# Tuning an antibody Fv against an RCK C-terminal domain protein

This site posed a problem of mixed chemistry: exposed strands carried leucine, valine and tyrosine close to polar and charged groups. A binder had to cover the nonpolar surface without burying its polar neighbours unpaired. The target was an RCK C-terminal domain-containing protein from unclassified Synechococcaceae, possibly one domain of it.

Target sequence: MKDIAPVTMQVWIQPHSLYAGKRLSDIPLPEGCYLLGLVRDHRLLEDNSDLEIEINDYILAVALDPTHTAHLDSVLKRIEKHIEMTGAE

Starting Fv: VH: QVQLVQSGAEVKETGESLNISCKVSGNSFTNYYISWVRQMPGNGLEWMGRIYPGDSDTNYRPSFQGHVTISADKSTSTAYLQWRSLKASDTAMYYCARRPGYDPDVPFDYRALDIWGQGTMVTVSS VL: EIVMTQSPLTLPVTPGAPASISCRSSQSVKSGNGPNLLDWYLQKPGQSPQLLIYLNSARFSGVPDRFSGSGSGTDFTLKISRVEAEDVGVYYCMQSLSGSDFGQGTRLEIK

This is the structural model for those sequences.
């Protein structure tokens, strides 16, 4: 039986990110996807509280089932609506 | 091929100081946490504390706080476990082990204590 | 500190038979919006510990697929579908949510 390894990712929080100023718990994570932590000023912040996300943070996450990687990536990269392309709602 | 190579076995007396080492070869030293784990004779594993060599951030199990010092030297890629005054109860095998930290230039790879040193036996007699 | 309690402490197994090791934590090892930060290690006789399972269920590279981890909250299980002679040793669970704490170990023996 072939094993499928978890896929980790890091996502830069840009100024127009939907999550800037939000809390980690505000992220609508897909099933089987989890947060591993938050990087600020080159330090990994342990996820032992519901941290407020700041611009230039990196969100570290994992898809335990790699078939969910694209969904996780798209969720973490959501931007504020006023910046979205025409017709993207 | 990352290896953690520990210093050799030590035979000491109570009250003496001791510094044992864990040299990391291969990948970057500053992007991995180094933990120290004690195993007393005939007993299980006991986490003692860890250091992030990149900024020397250190965390200890409360029972070891003040009894041991964990440190690192970036120039030699070496982590240290130090006692100012050994007790007979410090007789044990000591392991170092690494866990990935964060490196913005390398894909993040979250794994637990994935590479262990060979162990350093410390014997403390009265 | 989180107390990690393993059972059984000694597990004699006939070769080829399944084995199951329980690990209970005194509190949740799930970080906020993260996975259960629970690992399993094997220490074979005379050797350093080696990682088997991390993130509760992820198999470390090179670990045979007869090893599997599961559980949630405070109750976790390591299973070996068919025990082989090379599996002899002491198995430890470890939490890494707040510092680290090992269970007391489960000695797997061939009977």
């Amino acid at each position: 039986m072939k094993d499928i390894a978890p896929v980790t990712m890091q996502v830069w929080i840009q100024p127009h990110s939907l999550y800037a100023g939000k809390r980690l718990s505000d992220i609508p994570l897909p099933e089987g996807c989890y947060l591993l932590g938050l990087v600020r000023d080159h330090r990994l912040l342990e996820d032992n509280s519901d941290l407020e996300i700041e611009i230039n943070d990196y969100i570290l996450a994992v898809a335990l089932d790699p078939t969910h990687t694209a969904h996780l990536d798209s969720v973490l990269k959501r931007i504020e609506k006023h910046i979205e392309m025409t017709g993207a709602e | 091929q990352v290896q953690l190579v520990q210093s050799g076995a030590e035979v000491k007396e109570t009250g003496e100081s001791l510094n044992i080492s864990c040299k990391v070869s291969g990948n970057s030293f500053t992007n991995y946490y180094i933990s120290w784990v004690r195993q007393m004779p005939g007993n299980g594993l006991e986490w003692m504390g860890r250091i992030y060599p990149g900024d020397s951030d250190t965390n200890y199990r409360p029972s070891f706080q003040g009894h041991v010092t964990i440190s690192a030297d970036k120039s030699t890629s070496t982590a240290y476990l130090q006692w100012r005054s050994l007790k007979a109860s410090d007789t044990a095998m000591y392991y170092c082990a690494r866990r990935p930290g964060y490196d913005p230039d390398v894909p993040f790879d979250y794994r637990a204590l994935d590479i262990w040193g060979q162990g350093t036996m410390v014997t403390v007699s009265s | 500190e989180i107390v990690m309690t393993q059972s059984p402490l000694t597990l004699p197994v006939t070769p080829g038979a399944p084995a199951s090791i329980s690990c209970r934590s005194s509190q949740s090892v799930k970080s906020g919006n993260g996975p259960n930060l629970l690992d399993w290690y094997l220490q074979k006789p005379g050797q350093s510990p080696q990682l088997l399972i991390y993130l509760n269920s992820a198999r470390f590279s090179g670990v045979p697929d007869r090893f599997s981890g599961s559980g949630s909250g405070t109750d976790f299980t390591l299973k070996i579908s068919r025990v082989e002679a090379e599996d002899v040793g002491v198995y430890y669970c470890m939490q890494s949510l707040s510092g680290s704490d090992f269970g007391q170990g489960t000695r797997l023996e061939i009977k």

All structures and binding outcomes were computed, and none was tested by experiment. Binder residues carry H: for the heavy chain or L: for the light chain, and target residues have no prefix. Numbering is sequential along each chain.

In the starting model, H:Tyr102, H:Phe108 and H:Tyr110 of CDR-H3 lay across the target's strands. CDR-L1 met Tyr34 to Leu36, and H:Asp55 formed a salt bridge with Arg43.

## H: aspartate 57 to threonine; L: proline 35 to valine, alanine 58 to isoleucine

Next to the starting design, this mutant was predicted to bind worse. L:Pro35 had rested against Tyr34 and Leu36, and L:Ala58 against Pro6, while H:Asp57 had no lasting contact. The mutant could not be placed reliably. Losing proline may have loosened CDR-L1, but that substitution was not tested alone.

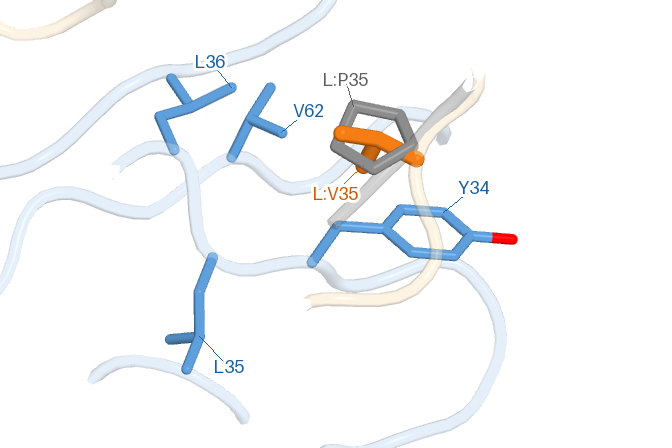
L: proline 35 to valine, overlaid on the earlier pose near Tyr34 and Leu36, with the old side chain gray, the new one orange and target residues blue. These views use one predicted model apiece and draw its polar contacts as dashes; some don't hold up in repeat predictions, and the text doesn't count them.

## H: tyrosine 102 to tryptophan, tyrosine 110 to tryptophan; L: alanine 58 to aspartate

These substitutions appeared detrimental to predicted binding. H:Tyr102 had hydrogen-bonded to Gln10 and lain against Val39 and Leu60, while H:Tyr110 covered Leu36. No dependable pose emerged. The larger rings may have crowded the strands, or a carboxylate may have suited nonpolar Pro6 poorly.

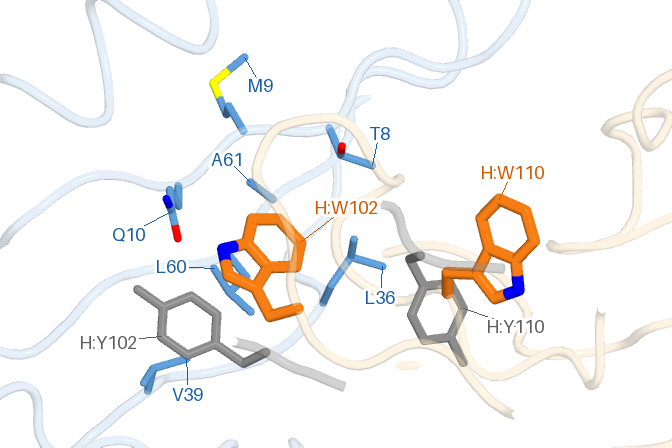
H: tyrosines 102 and 110 to tryptophan, overlaid on the earlier pose near Gln10, Leu36, Val39 and Leu60.

## L: serine 57 to arginine

For this mutant, modelled association was disfavored relative to the starting design. The CDR-L2 serine had only grazed Leu64. A long, charged side chain may have fitted badly beside that leucine, although the mutant's placement was too uncertain to tell.

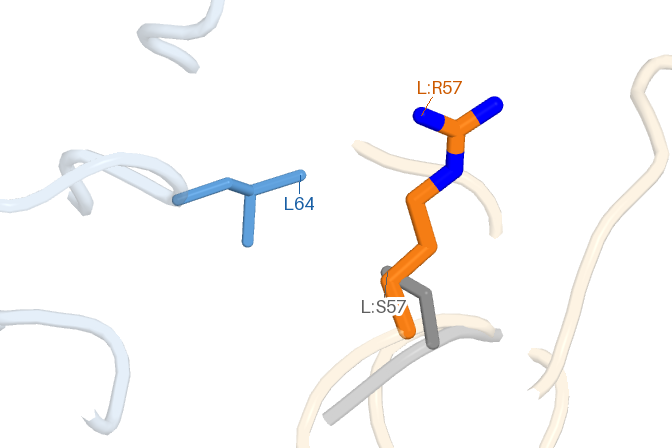
L: serine 57 to arginine, beside Leu64.

## L: glycine 32 to methionine, leucine 55 to isoleucine, arginine 59 to tyrosine

Compared with the starting design, this mutant was expected to bind worse. L:Gly32 had brushed Asp47, L:Leu55 had brushed Leu64, and L:Arg59 had no regular partner. Such sparse contacts did not explain the result, and the mutant gave no trustworthy pose.

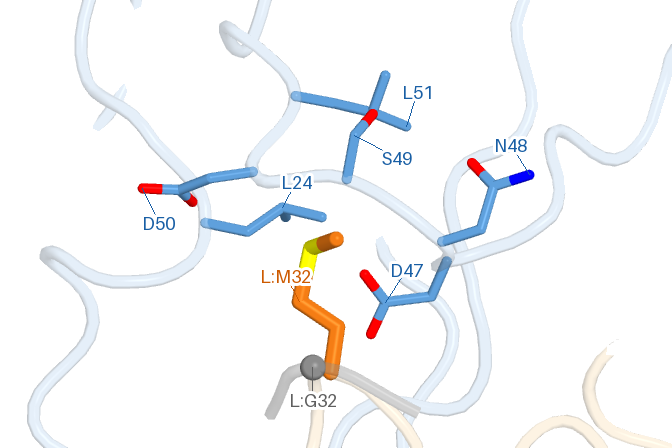
L: glycine 32 to methionine, overlaid on the earlier pose near Leu24, Asp47 and Asn48.

## L: glycine 34 to tryptophan

This substitution appeared beneficial to predicted binding and was carried forward. The CDR-L1 glycine had scarcely reached Tyr34, Leu35 and Asp47, whereas tryptophan spread over Leu35, Leu36, Gly37, Glu46 and Asn48. Because Gly37 has no side chain, it probably left room for the flat indole to lie against the strand.

Nearby, L:Asn33 gained hydrogen bonds to the backbone of Leu24 and Ile27 but left Ser25. H:Tyr102 reached Leu44, and L:Pro35 lost Leu36.

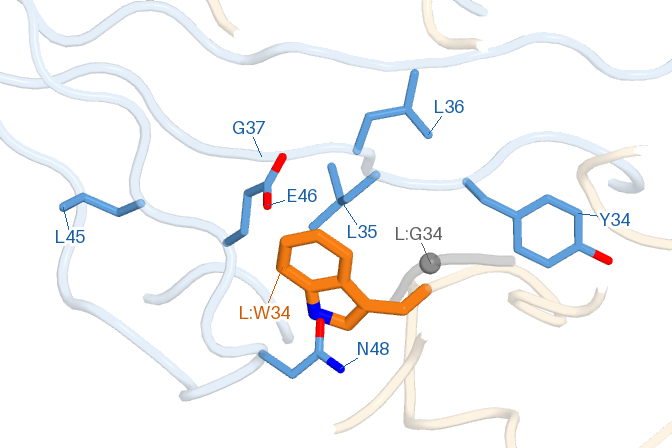
L: glycine 34 to tryptophan, with Leu35, Leu36, Gly37, Glu46 and Asn48.

## H: tyrosine 102 to phenylalanine; L: asparagine 33 to isoleucine, serine 98 to tyrosine

For this mutant, computed association was favored over the best design so far, and all three substitutions were kept. L:Ile33 gave up asparagine's side-chain hydrogen bonds and nestled among Leu24, Ser25, Leu29 and Leu35, preserving the backbone hydrogen bond with Leu35. H:Phe102 lost the hydrogen bond to Gln10 but stayed against Gln10, Val39 and Leu60, exchanging Leu44 for Tyr58. L:Tyr98, like the serine, made no persistent contact.

Nonpolar side chains plausibly suited both patches, though neither substitution could be credited alone. Salt bridges also appeared from H:Arg50 to Glu46 and from H:Asp57 to Arg43.

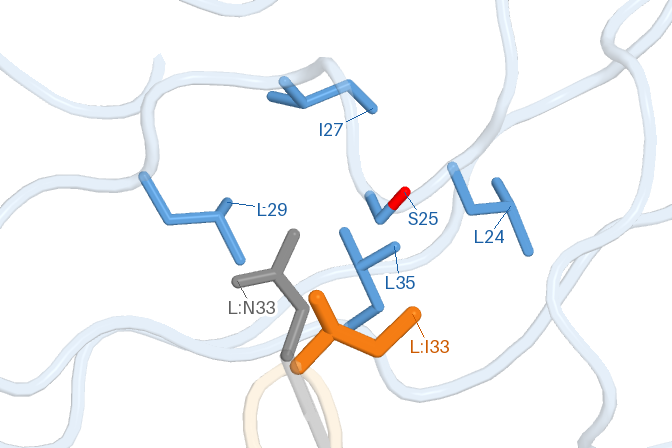
L: asparagine 33 to isoleucine, among Leu24, Ser25, Leu29 and Leu35.

## H: tyrosine 33 to arginine, aspartate 103 to methionine, proline 104 to alanine

These substitutions appeared inconsequential for predicted binding and were not kept. In CDR-H1, tyrosine's contact with Leu44 gave way to a salt bridge from H:Arg33 to Glu46, possibly an even trade. H:Met103 skimmed Gln10 as aspartate had, and H:Ala104 retained proline's backbone hydrogen bond to it.

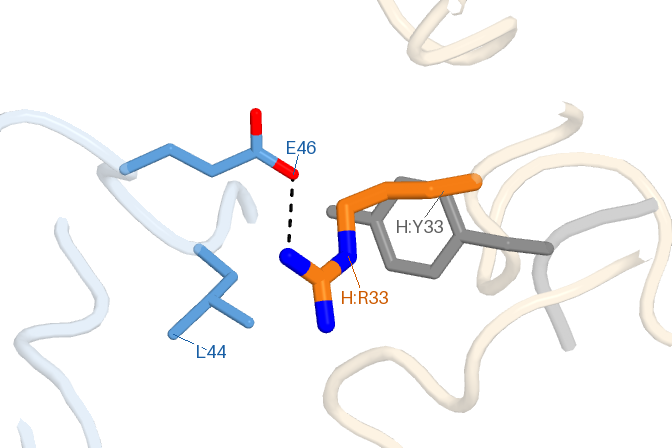
H: tyrosine 33 to arginine, with Leu44 and Glu46.

## H: aspartate 55 to asparagine, aspartate 109 to glutamate; L: leucine 97 to phenylalanine

With these substitutions, predicted association was favored over the best design so far, and all were carried forward. The contacts did not show why. H:Asn55 lost the salt bridge to Arg43 and only brushed His42, while H:Glu109 remained marginal to Thr8. In CDR-L3, L:Phe97 reproduced leucine's packing and backbone hydrogen bond with Asn48.

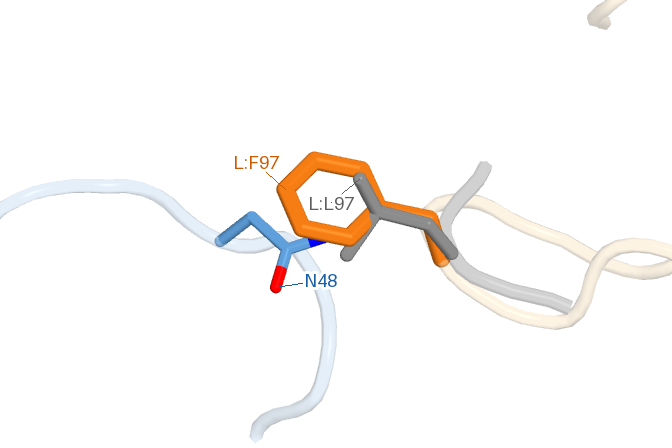
L: leucine 97 to phenylalanine, beside Asn48.

## H: phenylalanine 102 to aspartate, proline 104 to phenylalanine; L: isoleucine 33 to tyrosine

For this mutant, modelled association was strongly disfavored relative to the best design so far. H:Phe102 had covered Val39 and Leu60, H:Pro104 had leaned on Tyr58, and L:Ile33 had sat among leucines. With no reliable pose, the causes remained guesses: aspartate may have brought charge onto a nonpolar patch, and tyrosine may have overfilled the leucine cluster.

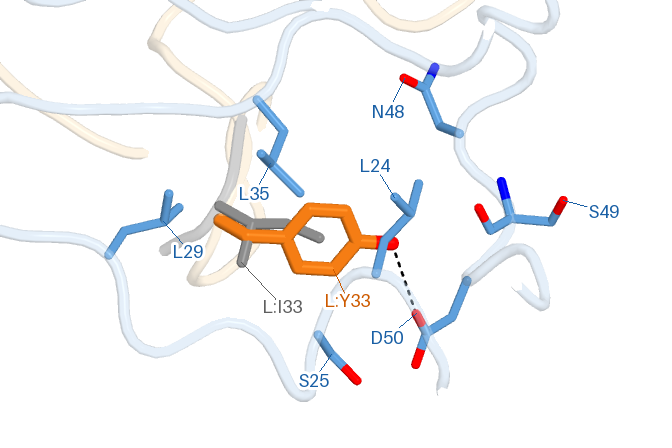
L: isoleucine 33 to tyrosine, with Leu24, Ser25, Leu29 and Leu35.

## H: proline 104 to tyrosine; L: leucine 55 to phenylalanine, arginine 59 to tryptophan

Next to the best design so far, this mutant was predicted to bind better, and it took that design's place. H:Tyr104 kept proline's contact with Tyr58, added packing and a hydrogen bond with His42, and bonded to Gln10 through its backbone. L:Phe55 extended leucine's reach from Pro6 to Leu36 and Leu64. L:Trp59 surrendered a salt bridge with Asp3 and hardly met Met1.

H:Asp103 and H:Pro107 also engaged Gln10 as H:Phe108 lost its backbone bond there, and H:Arg111 replaced H:Arg50 at Glu46. The wider reach of H:Tyr104 and L:Phe55 offered a plausible explanation, but neither was tested alone.

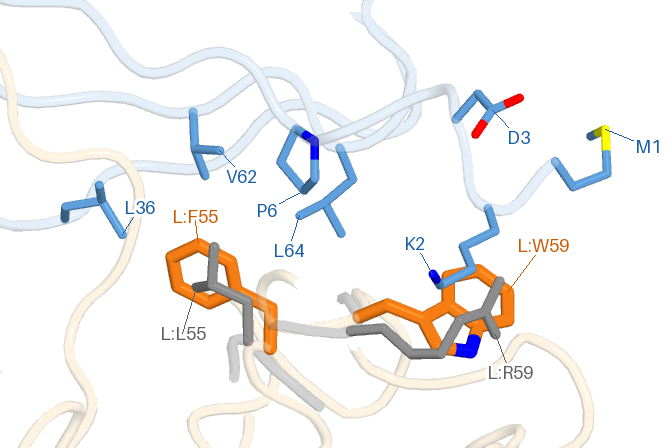
L: leucine 55 to phenylalanine and arginine 59 to tryptophan, with Met1, Asp3, Pro6, Leu36 and Leu64.

## H: arginine 111 to tyrosine

This substitution appeared neutral for predicted binding and was set aside. Tyrosine lay against Leu36 as arginine had, and replaced the salt bridge to Glu46 with a hydrogen bond. Charge therefore seemed dispensable here, although a salt bridge gained between H:Asp57 and Arg43 may have compensated.

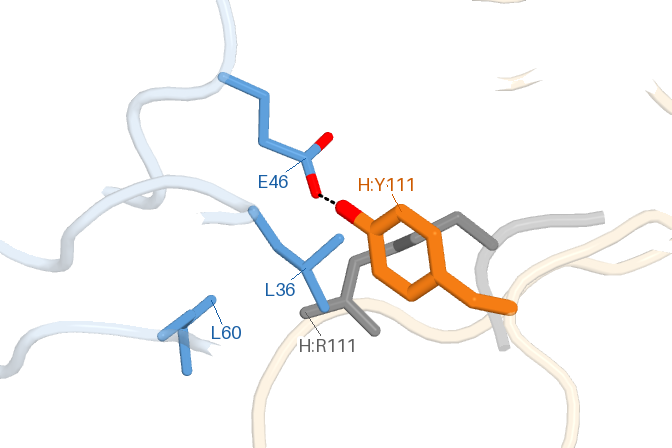
H: arginine 111 to tyrosine, with Leu36, Glu46 and Leu60.

## L: phenylalanine 97 to leucine

For this reversion, computed association was on par with the best design so far, so phenylalanine stayed. Both residues touched Asn48 and hydrogen-bonded to it through their backbone, and L:Trp59 now settled against Met1. The ring seemed unnecessary in this background, which cast doubt on its part in the earlier gain.

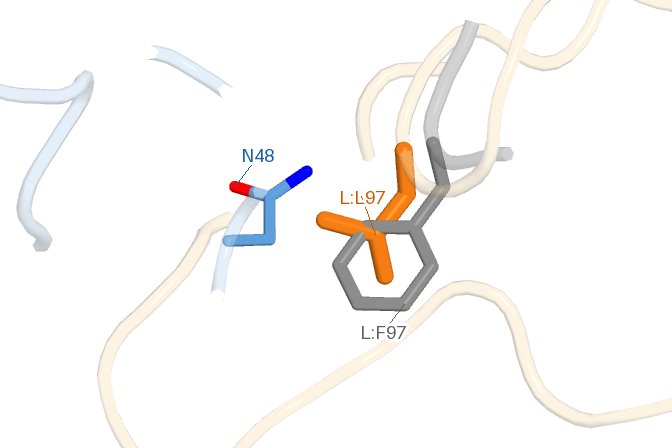
L: phenylalanine 97 to leucine, beside Asn48.

## H: phenylalanine 102 to serine, aspartate 103 to glutamate; L: phenylalanine 97 to tyrosine

Against the best design so far, this mutant was predicted to bind far worse. H:Ser102 hydrogen-bonded to Gln10 but no longer covered Val39 and Leu60. H:Glu103 lost the backbone bond to Gln10, and L:Tyr97 touched Asn48 without bonding to it. H:Tyr104 also lost its hydrogen bonds, suggesting that the H:Phe102 ring had helped seat the loop, though the other substitutions may have contributed.

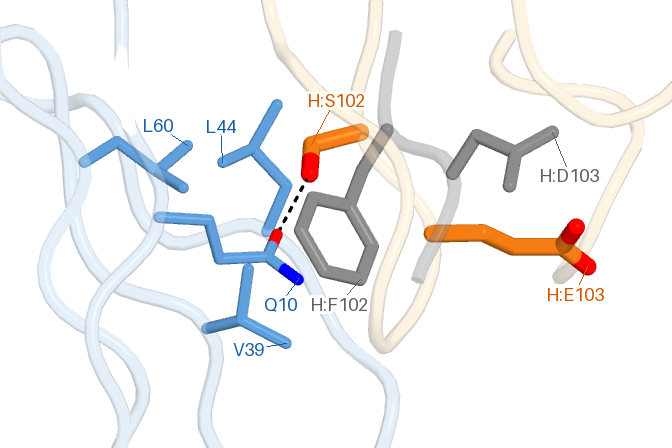
H: phenylalanine 102 to serine and aspartate 103 to glutamate, with Gln10, Val39 and Leu60.

## H: tyrosine 104 to proline, arginine 111 to phenylalanine; L: tryptophan 34 to asparagine

These substitutions appeared detrimental to modelled binding. H:Pro104 kept only Tyr58, H:Phe111 kept Leu36 but lost Glu46, and L:Asn34 merely skimmed Tyr34 and Leu35. The binder shifted, and L:Ile33 lost Ser25, Leu29 and its backbone bond with Leu35. Removing the indole may have unseated CDR-L1, and new heavy-chain contacts with His42, Arg43 and Glu46 apparently did not make up for the losses.

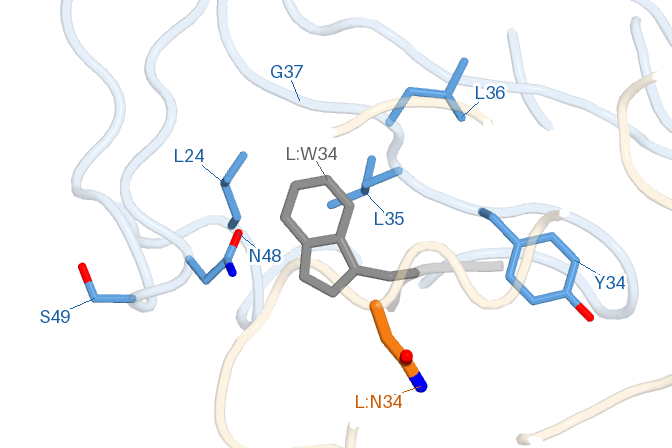
L: tryptophan 34 to asparagine, with Tyr34, Leu35, Leu36 and Gly37.

## H: phenylalanine 102 to methionine

For this mutant, predicted association was strongly disfavored relative to the best design so far. Methionine kept Val39 but left Gln10 and Leu60 for His42, Arg43 and Leu44. H:Asp103 and H:Tyr104 lost their backbone bonds to Gln10, and H:Tyr104 its hydrogen bond to His42. This single substitution suggested that hydrophobicity alone was insufficient: the flat, rigid ring probably held the neighbouring backbone in position.

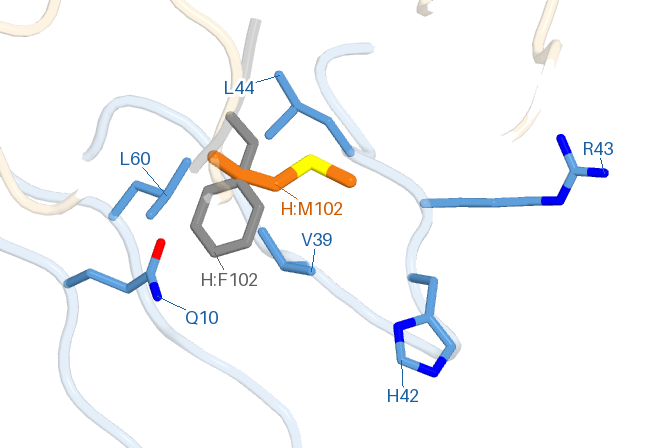
H: phenylalanine 102 to methionine, with Gln10, Val39, His42, Leu44 and Leu60.

## H: glycine 101 to isoleucine; L: isoleucine 33 to leucine, phenylalanine 55 to valine

Next to the best design so far, this mutant was expected to bind far worse. H:Gly101 had lightly touched Leu44, L:Ile33 had occupied the leucine cluster, and L:Phe55 had spanned Pro6, Leu36 and Leu64. No convincing pose was found. Replacing glycine may have strained CDR-H3, leucine may have fitted differently, or valine may have been too short.

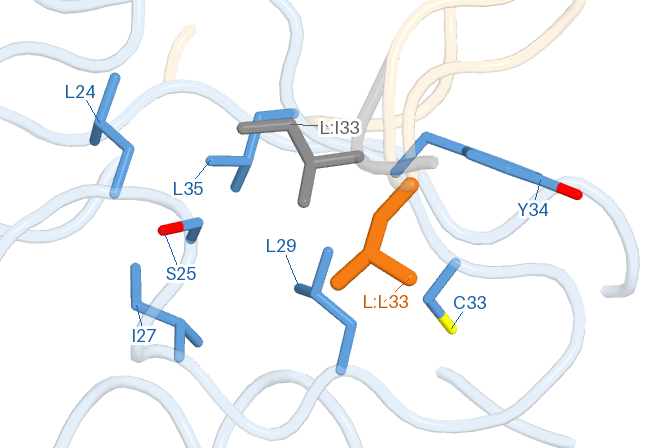
L: isoleucine 33 to leucine, overlaid on the earlier pose near Leu24, Leu29 and Leu35.

## The resulting design

The overall best was the mutant that introduced H:Tyr104, L:Phe55 and L:Trp59. It also inherited H:Asn55, H:Phe102, H:Glu109, L:Ile33, L:Trp34, L:Phe97 and L:Tyr98. It was predicted to bind far better than the starting design, with a confidently modelled interface.

Final Fv: VH: QVQLVQSGAEVKETGESLNISCKVSGNSFTNYYISWVRQMPGNGLEWMGRIYPGNSDTNYRPSFQGHVTISADKSTSTAYLQWRSLKASDTAMYYCARRPGFDYDVPFEYRALDIWGQGTMVTVSS VL: EIVMTQSPLTLPVTPGAPASISCRSSQSVKSGIWPNLLDWYLQKPGQSPQLLIYFNSAWFSGVPDRFSGSGSGTDFTLKISRVEAEDVGVYYCMQSFYGSDFGQGTRLEIK

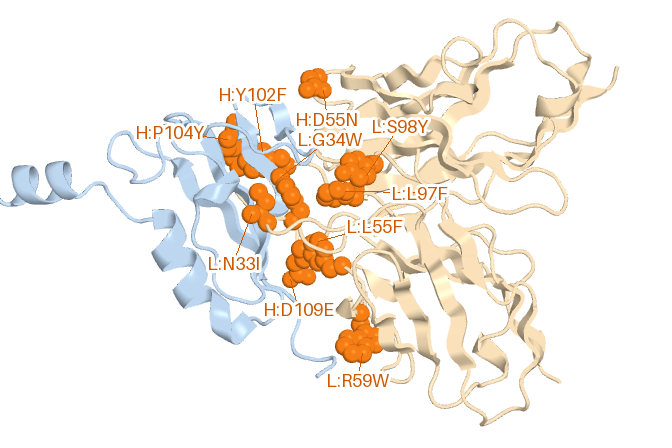
The whole final complex, with the target pale blue, the binder pale orange and side chains that differ from the start as orange spheres.

## What the predictions favored

The predictions favored well-fitted nonpolar side chains flanked by backbone hydrogen bonds. The clearest cases were L:Trp34, a broad ring over Leu35 to Gly37, and H:Phe102, a six-membered ring on Gln10, Val39 and Leu60. Combined substitutions also supported branched L:Ile33 in the leucine cluster, aromatic L:Phe55 across Pro6, Leu36 and Leu64, and H:Tyr104 against His42 and Tyr58.

There was latitude at H:Arg111, where tyrosine also met both Leu36 and Glu46, and at L:Phe97, where leucine served equally. The models disfavored methionine in place of H:Phe102 and arginine in place of L:Ser57. On the weaker evidence of combined substitutions, they also argued against replacing H:Phe102 with serine, aspartate or tryptophan, reshaping L:Ile33, or shrinking L:Trp34 or L:Phe55.